# Reshaping a nanobody against an NLP/P60 protein

The target was an NLP/P60 protein from Frankiaceae, possibly a single domain of it: MWGAEGPRAFDCSGLVRYIYKQLGRSIPRVSNAQYGASQKIPKNAKQPGDLIFFGRPGSIHHVGIYAGNGMMWAAPHSGAVVRLQKVYTNNYLVGRIR

The starting nanobody, numbered sequentially like the target: DVQLVESGGGLVQPGGSLRLSCAASESIINVLWMAWYRQGPGEQRELVAVIFVSGLTGYADSVKGRFTISRDNAKNMVYLLMSNLRPEDTAVYYCNRVNRDPWGQGTQVTVSS

This is the structural model for those sequences.
Amino acid sequence: MWGAEGPRAFDCSGLVRYIYKQLGRSIPRVSNAQYGASQKIPKNAKQPGDLIFFGRPGSIHHVGIYAGNGMMWAAPHSGAVVRLQKVYTNNYLVGRIR
Amino acid sequence: DVQLVESGGGLVQPGGSLRLSCAASESIINVLWMAWYRQGPGEQRELVAVIFVSGLTGYADSVKGRFTISRDNAKNMVYLLMSNLRPEDTAVYYCNRVNRDPWGQGTQVTVSS
């Protein structure tokens, strides 16, 4: 299992906000708003660091940070530590923060 | 572009320790994550350890408890402290920024009696 060392826990959108806050980015708290605030990127143009949003616009229910090679950094549920996981479906949208 | 130079590898006996260093030619303070990868003979490059800009760290299960990633932002350095080394840790070790080009030449770690 891959993840952050120690018991620091997040939900999916909270992880994204926590990490990007350290870069001086003001990121919305909920995943739908994160998608709305992001630059929309075609799936075939995604790069490591881009956000992977699961669901549809207005109904986003999960978000992770693309790690490259079909993998993402994510908190898979509320209270989870950060894990390296496969991008488990082709039904996702890509957003880029700056 | 940034240059990444890995060093600190060598020949070590099982149970031994090494500290790898990664010198970056540009500031790493605002880099989303830095990571160490390794590649054994005939293998694909695998992610070993990560340190996020937030300070969060993570490790592959095969090295958890034995390896420690750290960074020194003032010196633009990332480190991998490896302890209790095993023959299966033998590989070329690379550091990298956000799993993106460019890559350094790596540093060879060989664990053998």

Every structure and binding verdict here came from computation rather than experiment.

## Variant 1

The threonine 57 to aspartate variant was compared with the starting nanobody, the first template, and its predicted binding was far worse. Thr57, in CDR2, had formed a backbone-to-backbone hydrogen bond with the target's Glu5. The variant found no reliable docking position, perhaps because its new negative charge repelled that glutamate.

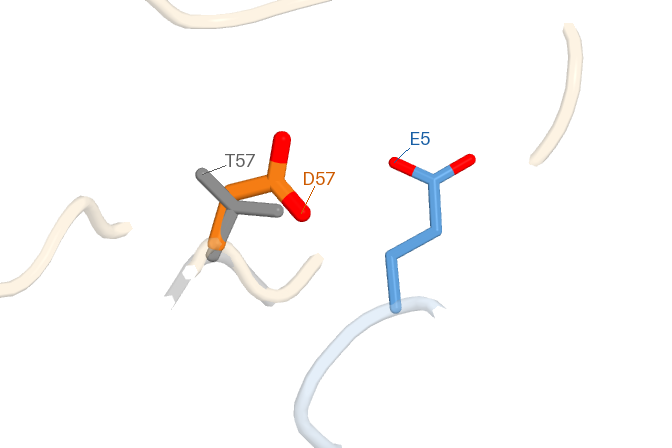
Threonine 57 to aspartate near Glu5, overlaid on the template's pose, with the old side chain gray, the new one orange and target residues blue. The close-ups each come from a single predicted structure, whose polar contacts are dashed; some don't hold up in repeat predictions, and the text doesn't count them.

## Variant 2

With leucine 32 to arginine and asparagine 99 to valine, the nanobody was predicted to associate far less readily. In CDR1, Leu32 had rested against the target's Ile19, Tyr20 and Gly49, while Asn99 in CDR3 had hydrogen-bonded to the target's Asn69 and Ala67 backbone. Either a charge in a greasy patch or the missing amide could explain why no dependable complex emerged.

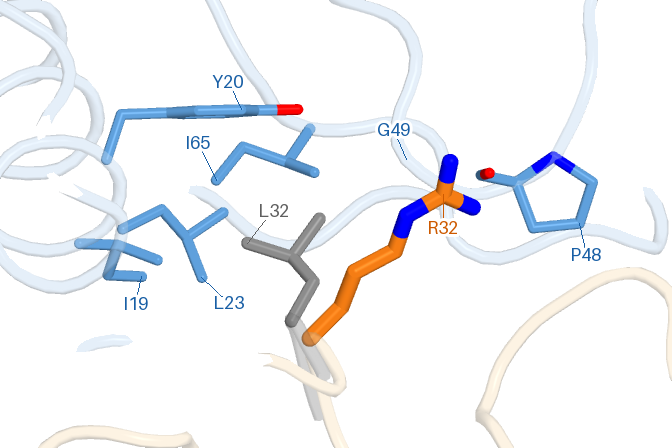
Leucine 32 to arginine near the target's Ile19, Tyr20 and Gly49, overlaid on the template's pose.

## Variant 3

Serine 54 to glycine, in CDR2, improved predicted binding and gave a new template. Ser54 had leaned on the target's Tyr18, whereas glycine only grazed Tyr18 and Gln22. The binder's Asp61 also lost a hydrogen bond to the target's Met1 backbone. These contacts did not explain the gain, though glycine may have let the loop turn more comfortably.

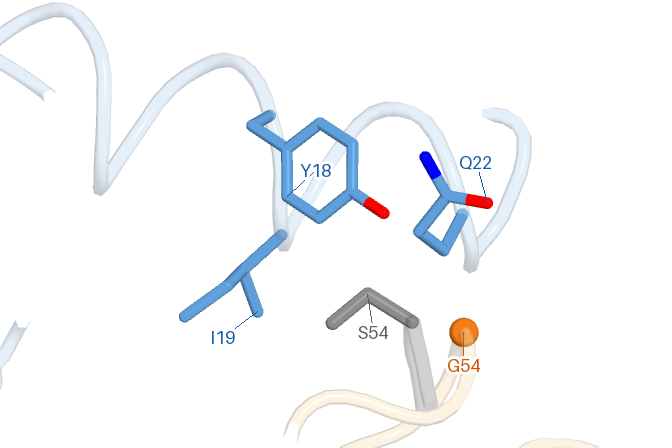
Serine 54 to glycine beside the target's Tyr18, Ile19 and Gln22.

## Variant 4

Following leucine 56 to lysine, the binder was expected to hold the target far less tightly. Leu56 had nestled against the target's Phe10, but the pose moved and lysine merely brushed the target's Ile97. The binder's Leu32 also left the target's Tyr20 and Gly49. A charged tip was probably a poor partner for that aromatic surface.

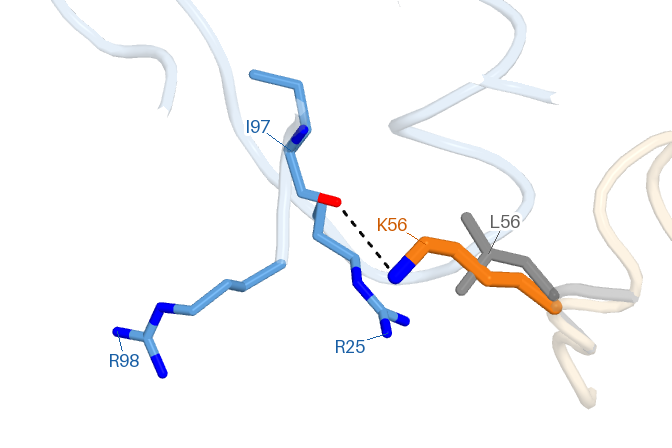
Leucine 56 to lysine near the target's Arg25, Ile97 and Arg98, with the old binder overlaid on the new pose.

## Variant 5

Pairing phenylalanine 52 to histidine with asparagine 99 to leucine earned a far worse binding prediction, with no trustworthy pose. Phe52, in CDR2, had lain against the target's Ile19 and Trp73, hydrophobic partners for which histidine is rather polar. Leucine could not replace Asn99's hydrogen bond to the target's Ala67 backbone, so either substitution might have been responsible.

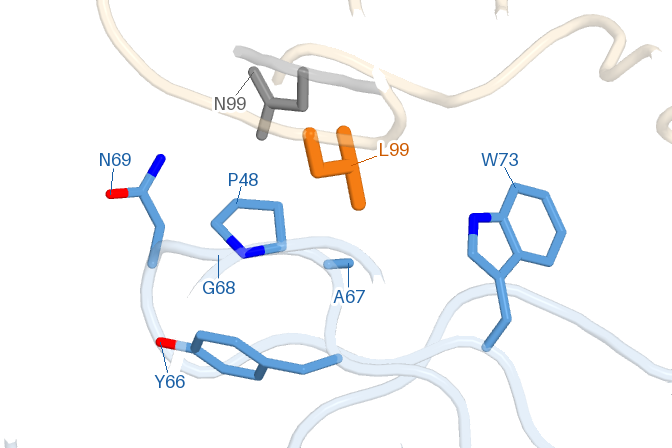
Asparagine 99 to leucine near the target's Pro48, Ala67 and Asn69.

## Variant 6

The glycine 58 to leucine variant was modelled as associating about as readily as the template, which was kept. Gly58, in CDR2, had skimmed the target's Trp2 through Glu5, while leucine reached the target's Trp73 and Val82. There was apparently room for a side chain, but the added packing brought no net benefit.

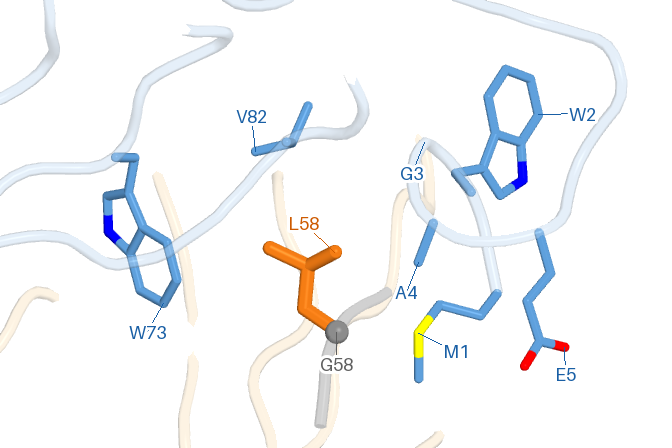
Glycine 58 to leucine among the target's Trp2, Trp73 and Val82.

## Variant 7

Leucine 32 to glutamine sharply impaired predicted binding. Leucine's contacts with the target's Ile19, Tyr20 and Gly49 gave way to a complex that could not be placed with confidence. Glutamine is uncharged and similar in size, so this lone substitution suggested that the patch needed a hydrophobic partner.

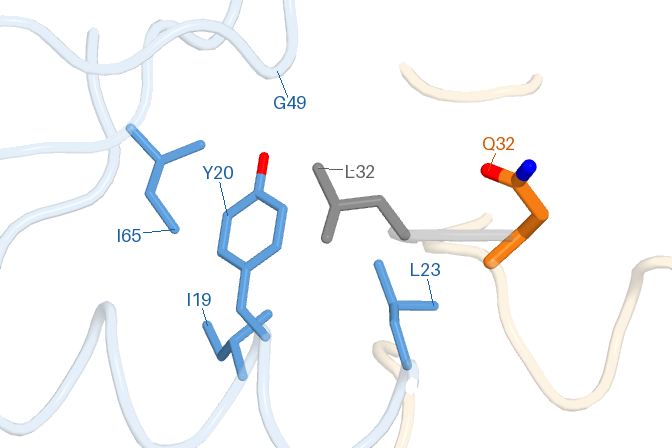
Leucine 32 to glutamine near the target's Ile19, Tyr20 and Gly49, overlaid on the template's pose.

## Variant 8

After valine 53 to isoleucine and glycine 58 to leucine, the expected grip on the target was far weaker. Ile53, in CDR2, kept valine's contacts with the target's Gln22 and Leu23, and Leu58 again reached the target's Trp73 and Val82. Since Leu58 alone had been neutral, suspicion fell on isoleucine or the combination, although the contacts offered no explanation.

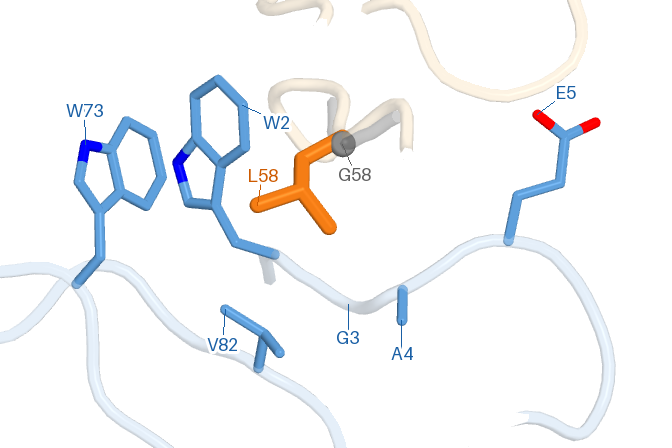
Glycine 58 to leucine beside the target's Trp2, Ala4, Trp73 and Val82.

## Variant 9

Set against the template, phenylalanine 52 to threonine was judged far worse in predicted binding and yielded no convincing pose. Small, polar threonine probably could not span the target's Ile19 and Trp73 as the phenyl ring had. Histidine's poor showing in variant 5 fitted the same need for hydrophobic bulk.

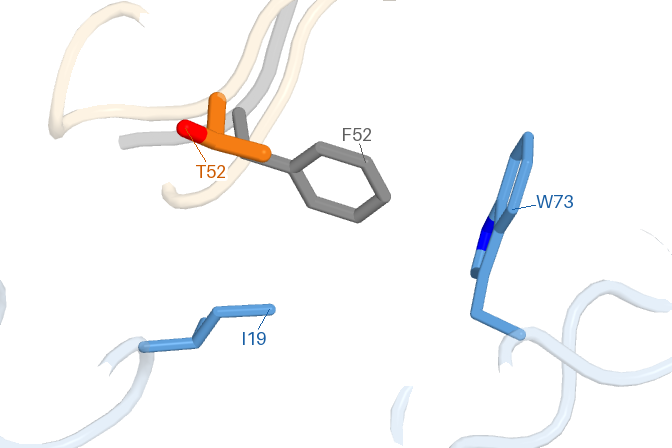
Phenylalanine 52 to threonine near the target's Ile19 and Trp73, overlaid on the template's pose.

## Variant 10

With leucine 56 to isoleucine and asparagine 99 to arginine, the nanobody was predicted to associate more readily, and it became the template. In a shifted pose, Ile56 kept the target's Phe10 and added Leu15 and Tyr18. Arg99 traded asparagine's hydrogen bond to the target's Ala67 backbone for one to the Pro48 backbone, and formed a salt bridge with the target's Asp50 despite the like charge of nearby Arg96.

The binder's Leu47, Phe52 and Val53 gained the target's Ala67, Ile65 and Ile19, respectively, while its Arg100 lost a hydrogen bond to Pro48. Broader hydrophobic packing may have helped, but neither substitution could be credited alone.

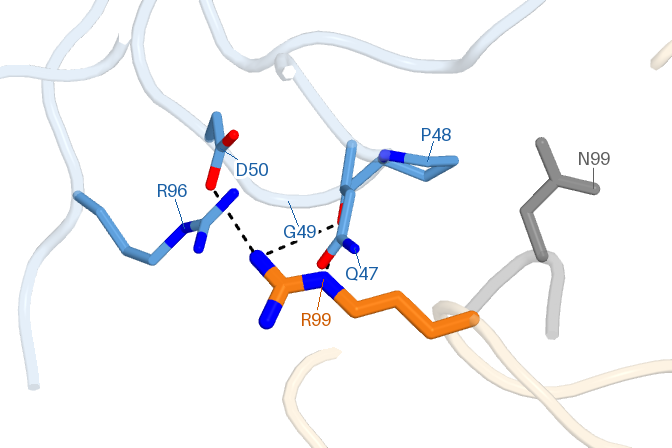
Asparagine 99 to arginine near the target's Pro48, Asp50 and Arg96, with the old binder overlaid on the new pose.

## Variant 11

Valine 50 to threonine together with valine 53 to arginine greatly weakened predicted binding. Thr50, in CDR2, still met the target's Trp73. Arg53 hydrogen-bonded to the target's Gln22 backbone but gave up Ile19, and the binder's Leu47 and Phe52 lost their recently gained contacts. The new bond apparently could not compensate.

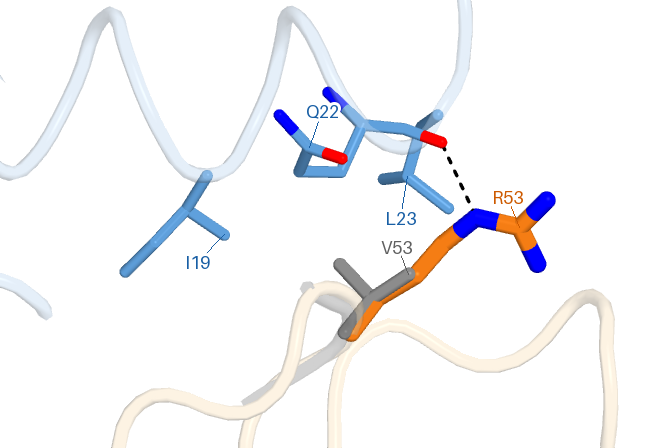
Valine 53 to arginine beside the target's Ile19, Gln22 and Leu23.

## Variant 12

Following glycine 58 to methionine and tyrosine 59 to tryptophan, the binder was expected to attach less tightly. Met58 pressed on the target's Ala4, Trp73 and Val82, while position 59 switched its backbone hydrogen bond from the target's Leu84 to Gly3. The added bulk may have displaced the binder, whose Leu47 and Phe52 slipped off the target's Ala67 and Ile65.

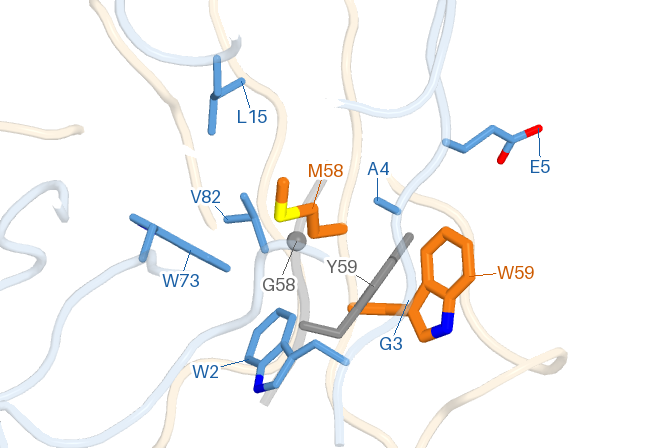
Glycine 58 to methionine and tyrosine 59 to tryptophan near the target's Gly3, Ala4, Trp73 and Val82.

## Variant 13

The variant carrying valine 50 to leucine and valine 53 to tyrosine was rated far worse for predicted binding, and its placement was uncertain. Val50 had sat against the target's Trp73, and Val53 against its Ile19, Gln22 and Leu23. Both replacements were larger, so crowding at either site was plausible.

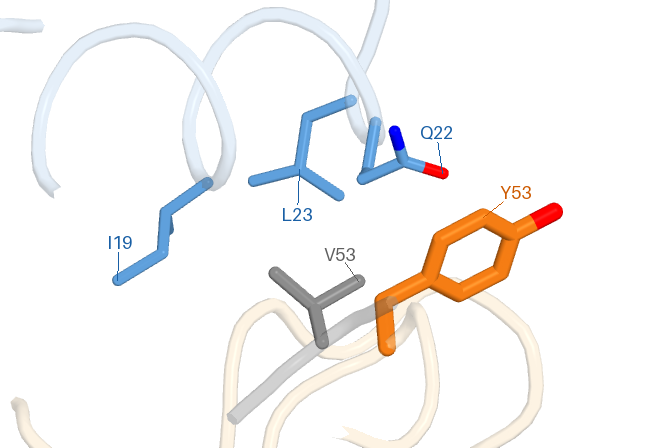
Valine 53 to tyrosine near the target's Ile19, Gln22 and Leu23.

## Variant 14

With valine 53 to aspartate and arginine 99 to serine, modelled association came far less readily, and no credible pose remained. Aspartate put a charge where valine had met the target's Ile19 and Leu23. Serine probably lacked arginine's reach toward the target's Pro48 and Asp50, but the two effects could not be separated.

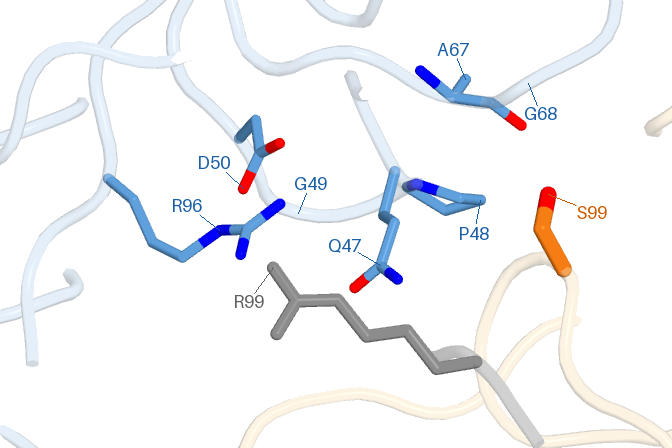
Arginine 99 to serine near the target's Pro48, Asp50 and Arg96, overlaid on the template's pose.

## Variant 15

Valine 53 to methionine reduced predicted binding. Methionine retained the target's Gln22 and Leu23 but lost Ile19. Hydrophobicity alone was seemingly not enough: every variant replacing this valine fared worse, suggesting that its compact shape mattered, although only this one changed it in isolation.

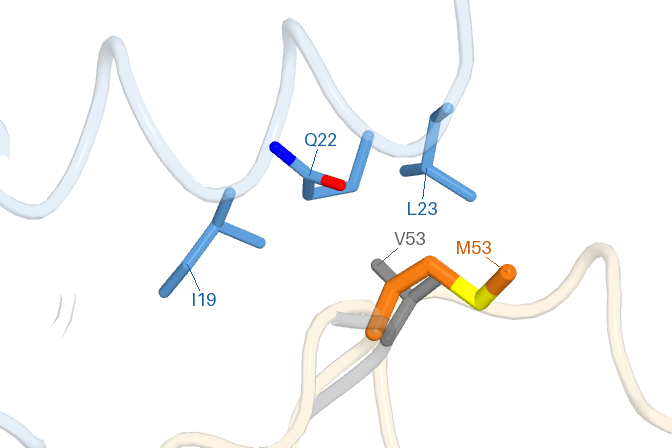
Valine 53 to methionine beside the target's Ile19, Gln22 and Leu23.

## Variant 16

After arginine 100 to glycine and aspartate 101 to glycine, the nanobody was expected to bind more tightly, and it replaced the template. Neither CDR3 position touched the target consistently, before or after. The binder's Arg99 lost its salt bridge with the target's Asp50 but also moved away from the target's Arg96. A more flexible loop may have eased that repulsion, though the contacts did not settle the cause.

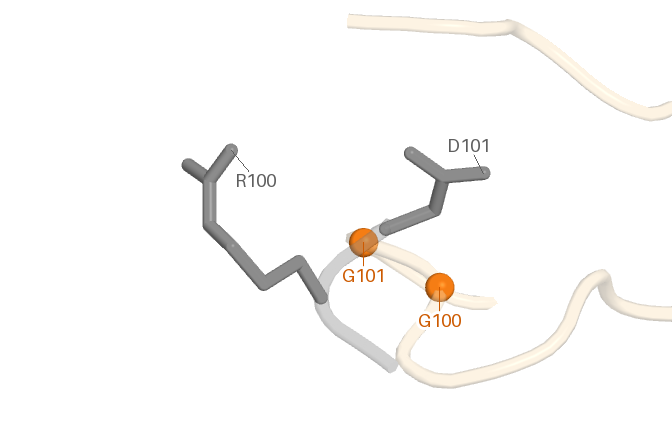
Arginine 100 to glycine and aspartate 101 to glycine, with no target residue close enough to draw.

## What the predictions favored

The best design was variant 16, which carried Gly54, Ile56, Arg99, Gly100 and Gly101. Its modelled interface was confident, and its predicted binding was far better than the starting nanobody's.

Its sequence: DVQLVESGGGLVQPGGSLRLSCAASESIINVLWMAWYRQGPGEQRELVAVIFVGGITGYADSVKGRFTISRDNAKNMVYLLMSNLRPEDTAVYYCNRVRGGPWGQGTQVTVSS

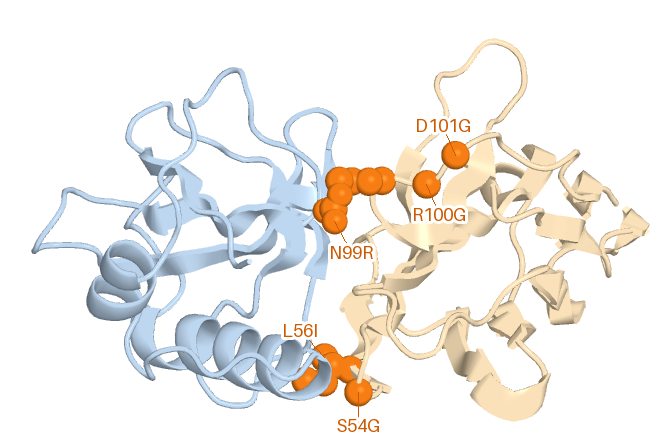
The final complex, with the target pale blue, the binder pale orange and side chains that differ from the start as orange spheres.

The predictions favored a hydrophobic core, with the binder's Leu32 on the target's Tyr20, Leu23 and Gly49, and its aromatic Phe52 across Ile19, Ile65 and Trp73. The binder's Trp33 and Leu47, never varied, also met Trp73, as did Val50. Against the target's helical residues, the preferred set was compact Val53, Gly54 with a backbone hydrogen bond to Tyr18, and aliphatic Ile56 on Leu15 and Tyr18.

Polar contacts completed the interface. The binder's Tyr59 paired its backbone with the target's Val82 and Leu84, and its Asp61 formed a salt bridge with the target's Arg83. In CDR3, the favored combination was Arg99, hydrogen-bonded to the target's Pro48 backbone, followed by two glycines.

The predictions argued against polar or charged side chains at binder positions 32, 52 and 56, aspartate at 57, and replacing Val53. Extra bulk at 58 offered no predicted advantage.